The binder covered a surface of a pentapeptide repeat-containing protein from Bacteroidota that consisted mostly of loops, with a helix at one edge. This surface mixed acidic and polar side chains with an exposed phenylalanine. All structures and binding outcomes were estimated computationally, and none was measured.

Target sequence: MFSFKFDNCIMDYCTFYGTKLDKTHFIKCSLKEVDFSEANLSSSFFTESDLTGALFSNTNLQKTNFRTATNFAIDPEFNKMKEAKFNSFQLEGLLYKYGLDVE

Starting antibody Fv: VH: QVQLVQSGAEVKKPGSSVKVSCKASGGNSKIGALSWVRQAPGQGLEWMGGILTIIDKTNYAQKFQGRVTITADESTSTAYMELSSLRSEDTAVYYCARIVVKLIRPKRRFHYELDIWGQGTTVTVSS VL: QSALTQPASVSASPGQSITISCTGTSSDVGRFDYLSWYQQHPGKAPKLLIFDVSKRPSGVSHRFSGSKSGNTASLTISGLQAEDEADYYCSSYLGGATYVFGTGTKVTVL

Structure prediction before any mutation:
């Protein structure tokens, strides 16, 4: 299986609904408001990519690397996230489901 | 356009079981997250239980715990609700409704909507 | 998990405004803004009218508005029309695919 790579792309408002994107690398991409619902993103990378408003619902995020991704919001109850990788300073992106007022 | 299509009306005797199906249609739609809600004649909506398929989690209303089983098969995009030990007070219309997750800016707030409802399945329990 | 409290019925003449209350607790209505309203005509499945306390889905008339204060949410129908005669339910999402519904309000247009 070959991995896909998107380098320095602007894909705002696009949809990857229900797509197979396992082992995919998004590098320095703008992914604002992208729909990743129902996608397989296992073992993928969001390297230095902006995920503002991107939707993850019923998405396979196992081992997905978010360590340098920004502005993501993910509900862990609606996504498979075993061994997903995060930067400890960005864990707030997993807590917005609780309606917290984070500064 | 996603639609939820439920199985047909059923007439059951007390003490038996009923299994209602709910199929997502409209392309390659998946169940994802689903809620089951019933409505007895002249009564309000009553939540029975829900399922989150991606994490294999099911929650039931306490009233139905032990009598209801909710399952889903994503290979056929079909969910099921089985209610056992039927009584006359279980006579109702049974709805499935899909939980749709939305992310609203600017506060990055999640919303959880029952926006897509099945047509309802009438279950009549009589001797 | 107790049902959210709504008035059993409300009636008004065409063109008037009505408000339907939905009272819960600090564990549901007072805890989250995952509050919705549904309209149900006889023999039909419920239809989403309001989500996130006050937001309207596409195609829902601006005559419908929602608000919340503390443990009580409100649905207001302005410019009441004959087709608004229906049952109305609030609901609160509690996480884990779990919902609680209000007791329902029958709206009668006189």
């Amino acid at each position: 299986m070959f991995s896909f790579k998107f380098d320095n792309c602007i894909m705002d408002y696009c949809t990857f609904y229900g797509t197979k994107l396992d082992k995919t690398h998004f590098i320095k991409c703008s992914l604002k408001e992208v729909d990743f619902s129902e996608a397989n993103l296992s073992s993928s990378f969001f390297t230095e990519s902006d995920l503002t408003g991107a939707l993850f619902s019923n998405t396979n995020l196992q081992k997905t690397n978010f360590r340098t991704a920004t502005n993501f919001a993910i509900d862990p109850e609606f996504n498979k996230m075993k061994e997903a990788k995060f930067n400890s300073f960005q864990l707030e992106g997993l807590l917005y489901k609780y309606g917290l007022d984070v500064e | 356009q996603v639609q939820l299509v439920q199985s047909g009306a059923e007439v059951k005797k007390p003490g038996s079981s009923v299994k209602v199906s709910c199929k997502a249609s409209g392309g390659n739609s998946k169940i994802g997250a689903l809620s089951w809600v019933r409505q007895a004649p002249g009564q309000g909506l009553e939540w029975m239980g829900g399922i989150l398929t991606i994490i294999d989690k099911t929650n039931y209303a306490q009233k139905f715990q032990g009598r209801v089983t909710i399952t889903a098969d994503e290979s056929t995009s079909t969910a099921y609700m089985e209610l056992s030990s039927l009584r006359s007070e279980d006579t109702a219309v049974y709805y499935c409704a899909r939980i749709v997750v939305k992310l609203i800016r600017p506060k990055r707030r999640f919303h959880y909507e029952l926006d897509i409802w099945g047509q309802g399945t009438t279950v009549t329990v009589s001797s | 998990q107790s049902a959210l409290t709504q008035p059993a019925s409300v009636s008004a003449s065409p063109g008037q405004s009505i408000t339907i209350s939905c009272t819960g607790t600090s564990s549901d209505v007072g805890r989250f803004d995952y509050l919705s309203w549904y309209q149900q005509h006889p023999g039909k499945a419920p239809k989403l009218l309001i989500f996130d306390v006050s937001k309207r889905p596409s195609g829902v008339s601006h005559r419908f508005s929602g608000s919340k204060s503390g443990n009580t949410a409100s649905l207001t129908i302005s410019g009441l029309q004959a087709e608004d005669e229906a049952d109305y339910y609030c609901s609160s999402y509690l996480g884990g695919a779990t919902y609680v519904f209000g007791t329902g309000t029958k709206v009668t247009v006189l």

Binder residues carry the prefix H: (heavy chain) or L: (light chain), and target residues carry none. Numbering is sequential along each chain. Each variant was built on and compared with the template, meaning the best design up to that point.

In the starting model, H:A33, H:L52, H:I54, H:I99, H:V101 and H:Y112 surrounded F78. H:R98, H:R105 and H:K57 formed salt bridges with E38, E33 and E77, respectively, while H:R108 and H:F110 reached the helix bearing Y96 and K97.

For H:K30E with H:Y112L, the predicted verdict on binding was strongly unfavorable. H:K30 had rested against E38, and H:Y112, in CDR-H3, had hydrogen-bonded to D75 while touching F78. The variant could not be placed reliably on the target. Repulsion between glutamates and loss of the tyrosine hydroxyl were both plausible causes.

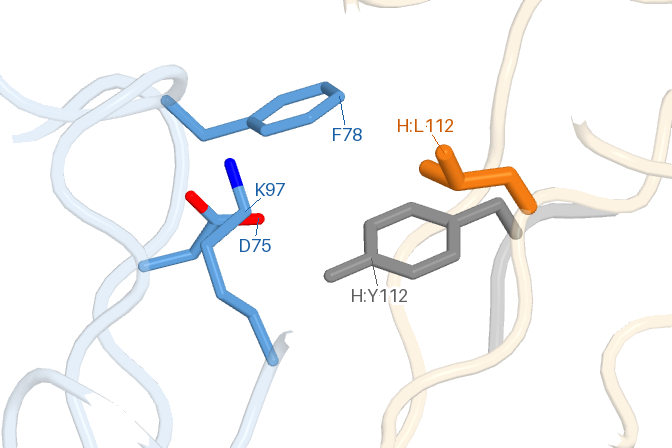
H:Y112L is overlaid on the template pose near D75, F78 and K97, with the old side chain in gray, the new one in orange and target residues in blue. Here and below, any dashes link polar atoms that lie close in one sampled model; only those that persist from model to model count as bonds in the text.

Predicted binding under H:Y112N alone was severely impaired, and again no dependable pose emerged. Asparagine can donate a hydrogen bond, but it probably lacked the reach and aromatic surface to engage D75 and F78 together.

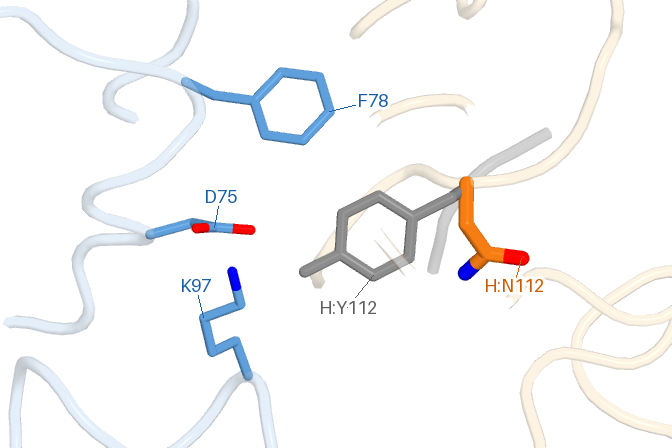
H:Y112N is overlaid on the template pose beside D75, F78 and K97.

The computed outcome for H:R98Y with H:Y112A was a large loss. The pair removed both the CDR-H3 charge that had met E38 and the ring that had spanned D75 and F78. The binding mode was uncertain, and neither substitution could be blamed separately.

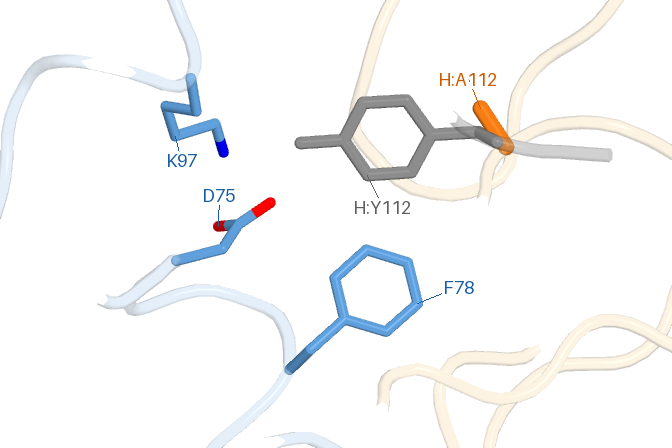
H:Y112A is overlaid on the template pose, with D75, F78 and K97 drawn.

Introducing H:I54N and H:V101N strengthened predicted binding. In CDR-H2, H:N54 kept the isoleucine's contacts with F78, N79 and K80 and added hydrogen bonds to N58 and the F78 backbone. In CDR-H3, H:N101 stayed against F78 and bonded to S57. H:N28 also engaged E38, although the salt bridge from H:K57 to E77 disappeared. Small amides apparently suited the polar rim around F78, and this variant became the template.

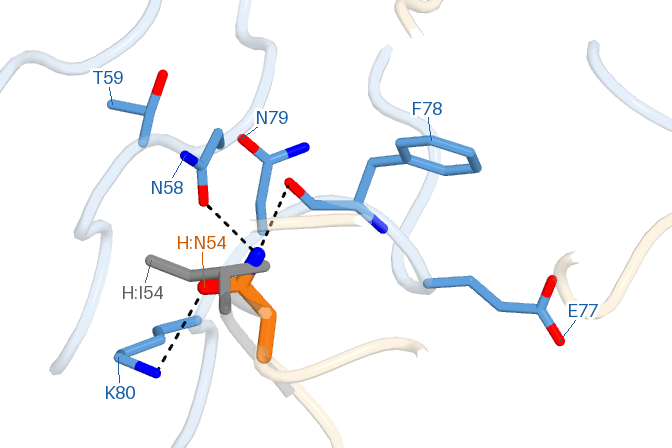
H:I54N is shown with N58, T59 and the E77 to K80 loop.

H:N54S with H:F110V appeared to hurt predicted binding badly. Serine shortened the side chain that had bonded to N58 and the F78 backbone. Valine removed a CDR-H3 ring that had lain across A73, I74, D75, Y96 and K97. No reliable pose remained to show which mattered more.

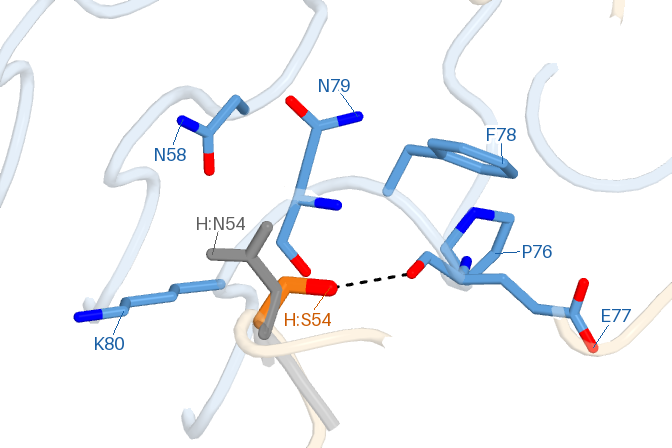
H:N54S is shown near N58 and the P76 to K80 loop.

For H:K30N with L:Y34M, the modelled verdict was favorable. In CDR-H1, H:K30 had merely touched N58 in the template, whereas H:N30 bonded to it through its backbone. L:M34, in CDR-L1, gave up the tyrosine's bond to the K97 backbone and made no stable target contact. Elsewhere, the framework residue H:E74 gained a salt bridge with K80, while H:R108 lost its bond to N71 and H:F110 its contact with Y96. The new polar contacts may have outweighed these losses. Both substitutions were carried forward, their separate contributions unresolved.

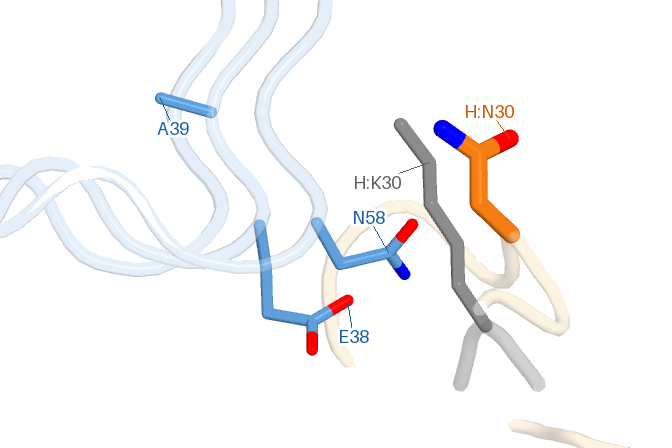
H:K30N is shown with E38, A39 and N58.

Binding under H:L103Y with H:R105K, both in CDR-H3, was predicted to be impaired. The tyrosine touched A73 as well as G53. The lysine preserved the salt bridge with E33 but lost the arginine's contact with G53, including a backbone hydrogen bond, and H:N54 lost its packing against F78. Retaining the charge pair was thus not enough in this combination.

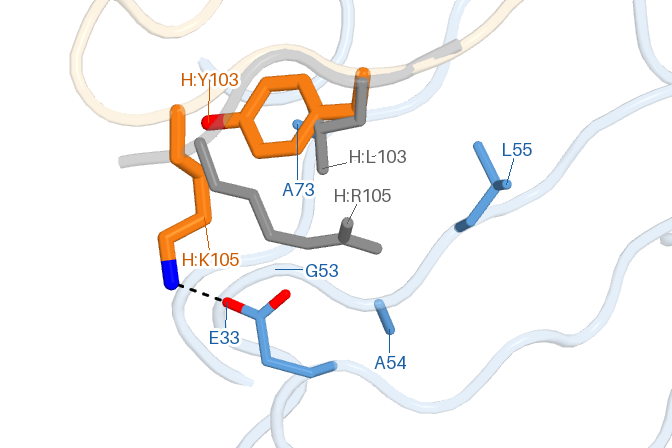
H:R105K and H:L103Y are shown with E33, G53, A54, L55 and A73.

Relative to the template, H:R98V gave a large computed loss. Valine could not replace the salt bridge with E38, and the complex had no well-defined pose. As a lone substitution, it suggested that a long, positively charged side chain helped anchor the antibody here.

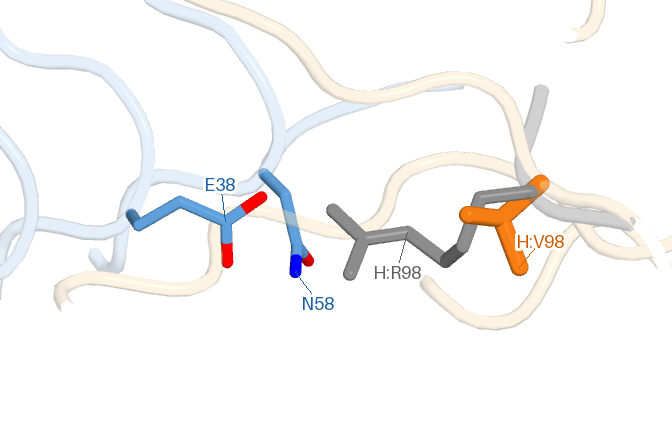
H:R98V is overlaid on the template pose near E38 and N58.

H:N101P strengthened modelled binding. Proline gave up the asparagine's hydrogen bonds to S57 and the F56 backbone but still nestled against S57 and F78, and H:N30 gained a side-chain bond to N58. A snug fit or a stiffer CDR-H3 may have been worth more than the lost bonds. The substitution entered the template.

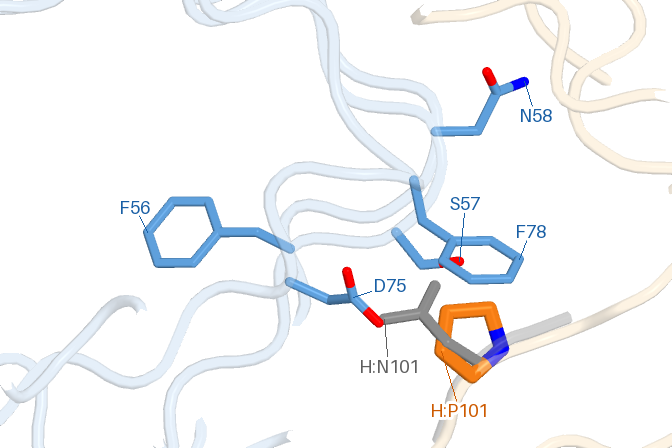
H:N101P is shown among F56, S57, N58, D75 and F78.

H:N54Q with H:P101Q seemed to hurt predicted binding severely. H:Q54 still bonded to N58 but no longer to the backbone of F78 or K80. H:Q101 reached D75 and lost contact with S57, while the bonds from H:N30 to N58 disappeared. The longer amides probably fitted poorly at this closely spaced site.

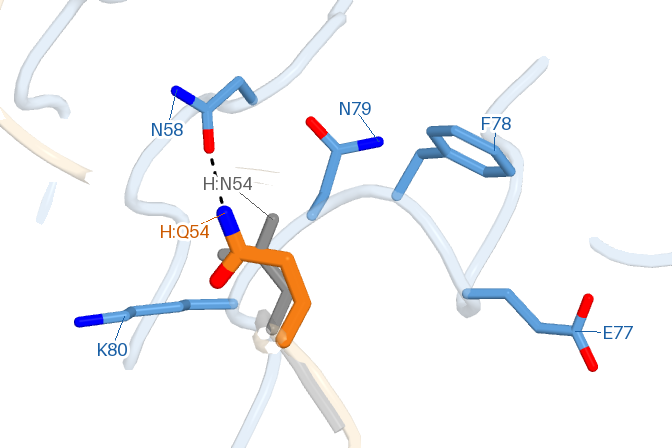
H:N54Q is shown with N58 and the E77 to K80 loop.

For H:R108P with H:R109H, the predicted verdict was neutral. In CDR-H3, H:P108 still leaned on Y96 without the arginine's hydrogen bond, and position H:109 only grazed Y96 before and after. H:R105 also lost its contact with E33 and its bond to G53. These interactions appeared dispensable in this setting, and the template was retained.

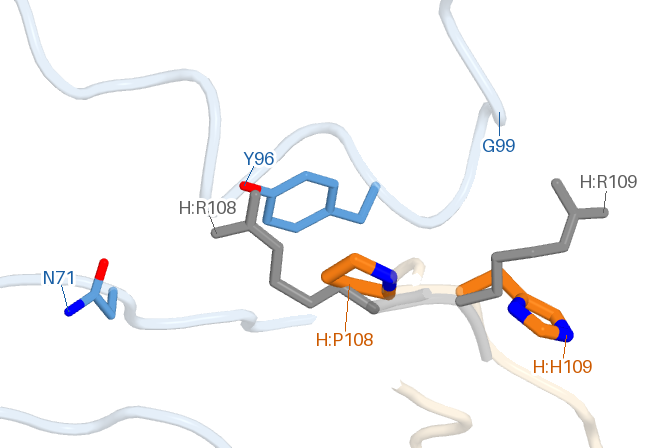
H:R108P and H:R109H are shown near N71, Y96 and G99.

Computed binding under H:G32S was impaired. The CDR-H1 glycine had scarcely reached N58, whereas serine touched it and formed a hydrogen bond. However, H:N28 and H:N30 lost backbone-mediated bonds to E38 and N58, despite finding new contacts with Y17 and E38, respectively. The added side chain may have disturbed a loop that already fitted well.

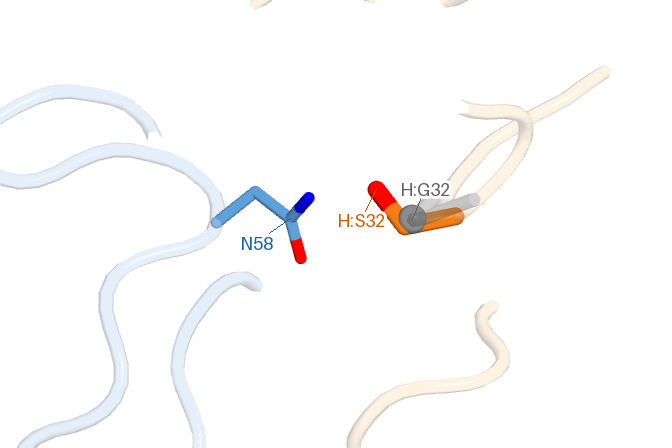
H:G32S is shown beside N58.

The predicted outcome for H:R98N with H:R105H was a large loss. Neither new residue held a lasting target contact, so the E38 salt bridge and the contacts with E33 and G53 were gone, as was the bridge from H:E74 to K80. This agreed with the earlier result at H:98, but left the share of H:105 uncertain.

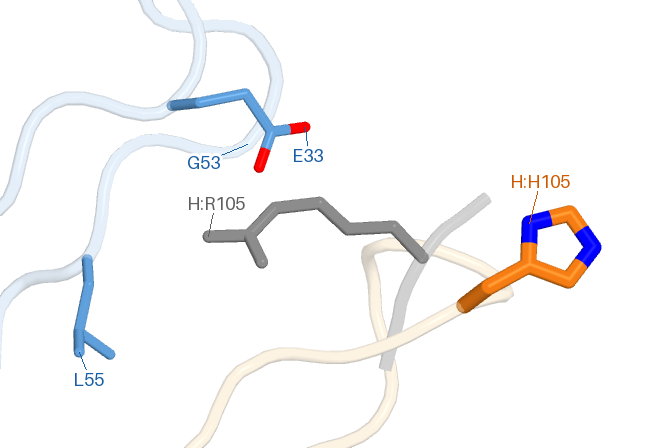
H:R105H is shown with E33, G53 and L55.

H:N30F with H:N54A greatly weakened predicted binding. The phenylalanine lay against N58, T59 and K80, and the alanine remained against F78, N79 and K80, but the hydrogen bonds of both asparagines vanished. H:E74 also lost its salt bridge. Nonpolar contact seemed a poor replacement for bonding around N58.

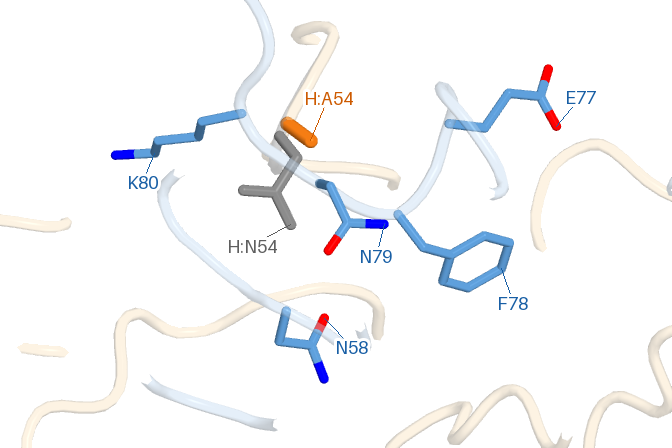
H:N54A is shown with N58, E77, F78, N79 and K80.

H:N28G with H:F110Y appeared to hurt modelled binding. Glycine removed the CDR-H1 bonds to E38 and the N58 backbone, leaving only a faint contact with E38. The tyrosine touched L55 and bonded to the backbone of F56 and A73, but left I74, D75 and K97. Either the lost bonds or the shifted ring could have explained the decline, which also involved loss of the H:E74 salt bridge.

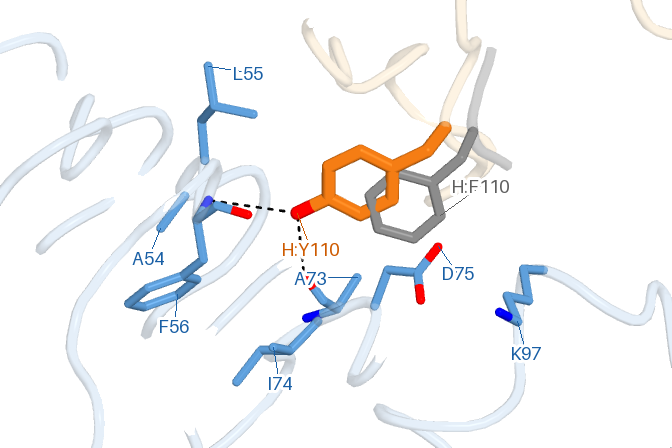
H:F110Y is shown with A54, L55, F56, A73, I74, D75 and K97.

For H:L52V with H:K102I, the computed verdict was strongly unfavorable. The shorter CDR-H2 side chain at H:52 kept E77 but no longer reached F78, and both H:N30 and H:N54 lost hydrogen bonds to N58. Position H:102 had no consistent target contact in either form. Looser packing around F78 was a plausible cause, although an indirect effect through CDR-H3 could not be excluded.

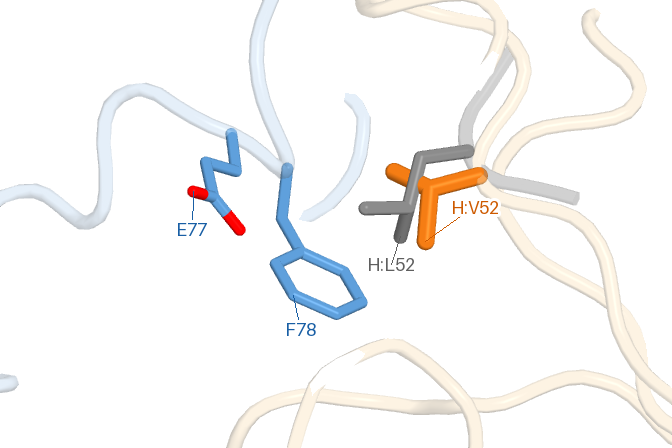
H:L52V is shown beside E77 and F78.

Predicted binding under H:G32D with H:R105Y was severely impaired. The aspartate pressed against N58, H:N30 lost its bonds to that residue, and the bonding of H:N28 was rearranged. The tyrosine lay against T52 and G53 without the arginine's E33 contact or backbone bond to G53. As with serine, a side chain at H:32 may have crowded CDR-H1, though its effect was not isolated here.

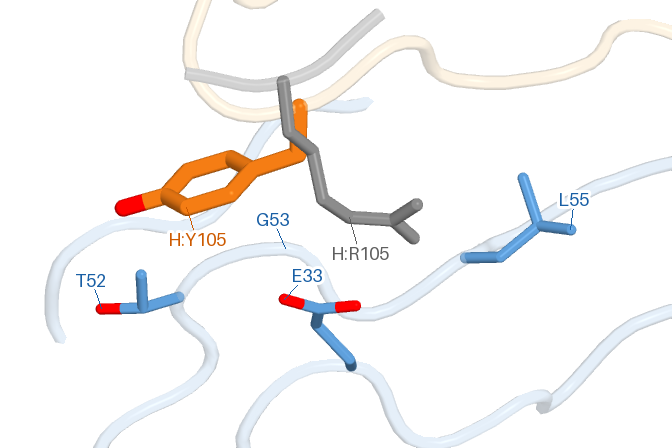
H:R105Y is shown with E33, T52, G53 and L55.

The modelled outcome for H:N30K with H:N54I, which restored two starting residues, was a large loss. H:K30 returned to E38, and H:I54 touched F78, N79 and K80 without hydrogen bonding. The bonds to N58 disappeared, including that of H:N28, and recovery of the salt bridge from H:K57 to E77 did not compensate. This supported the joint value of the two asparagines.

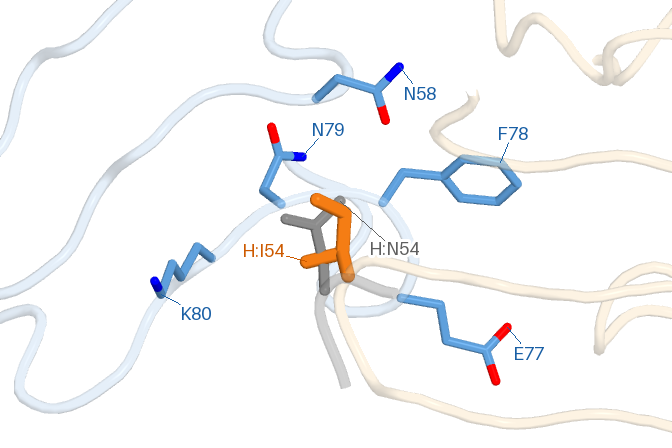
H:N54I is shown with N58 and the loop from E77 to K80.

The best design overall carried H:K30N, H:I54N, H:V101P and L:Y34M. It was predicted to bind far better than the starting antibody, with moderate confidence in the modelled interface.

Final design: VH: QVQLVQSGAEVKKPGSSVKVSCKASGGNSNIGALSWVRQAPGQGLEWMGGILTNIDKTNYAQKFQGRVTITADESTSTAYMELSSLRSEDTAVYYCARIVPKLIRPKRRFHYELDIWGQGTTVTVSS VL: QSALTQPASVSASPGQSITISCTGTSSDVGRFDMLSWYQQHPGKAPKLLIFDVSKRPSGVSHRFSGSKSGNTASLTISGLQAEDEADYYCSSYLGGATYVFGTGTKVTVL

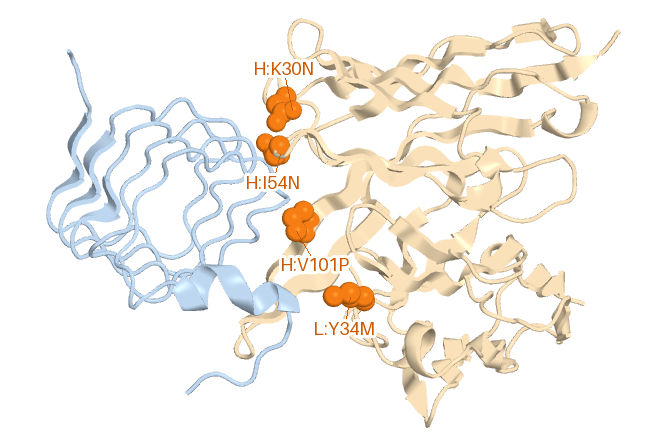
The final complex is shown with the target in pale blue, the binder in pale orange and the side chains that differ from the start as orange spheres.

Overall, the predictions favored a binder that enclosed F78 with nonpolar side chains and met its polar rim with short amides. The enclosure came from H:A33, H:L52, H:I99, H:P101 and H:Y112, while H:N28, H:N30 and H:N54 bonded to E38, N58 and the backbone of F78 and K80. Single substitutions gave the clearest support to tyrosine at H:112 for D75 and F78, arginine at H:98 for E38, proline at H:101 and glycine at H:32. Paired substitutions were consistent with keeping phenylalanine at H:110 and arginine at H:105, whereas H:108 and H:109 tolerated change. The predictions argued against removing the charge at H:98 or the ring at H:112, adding bulk at H:32, and replacing the rim asparagines with longer, shorter or nonpolar side chains. An added hydrogen bond was not favored when it came at the expense of the network around N58.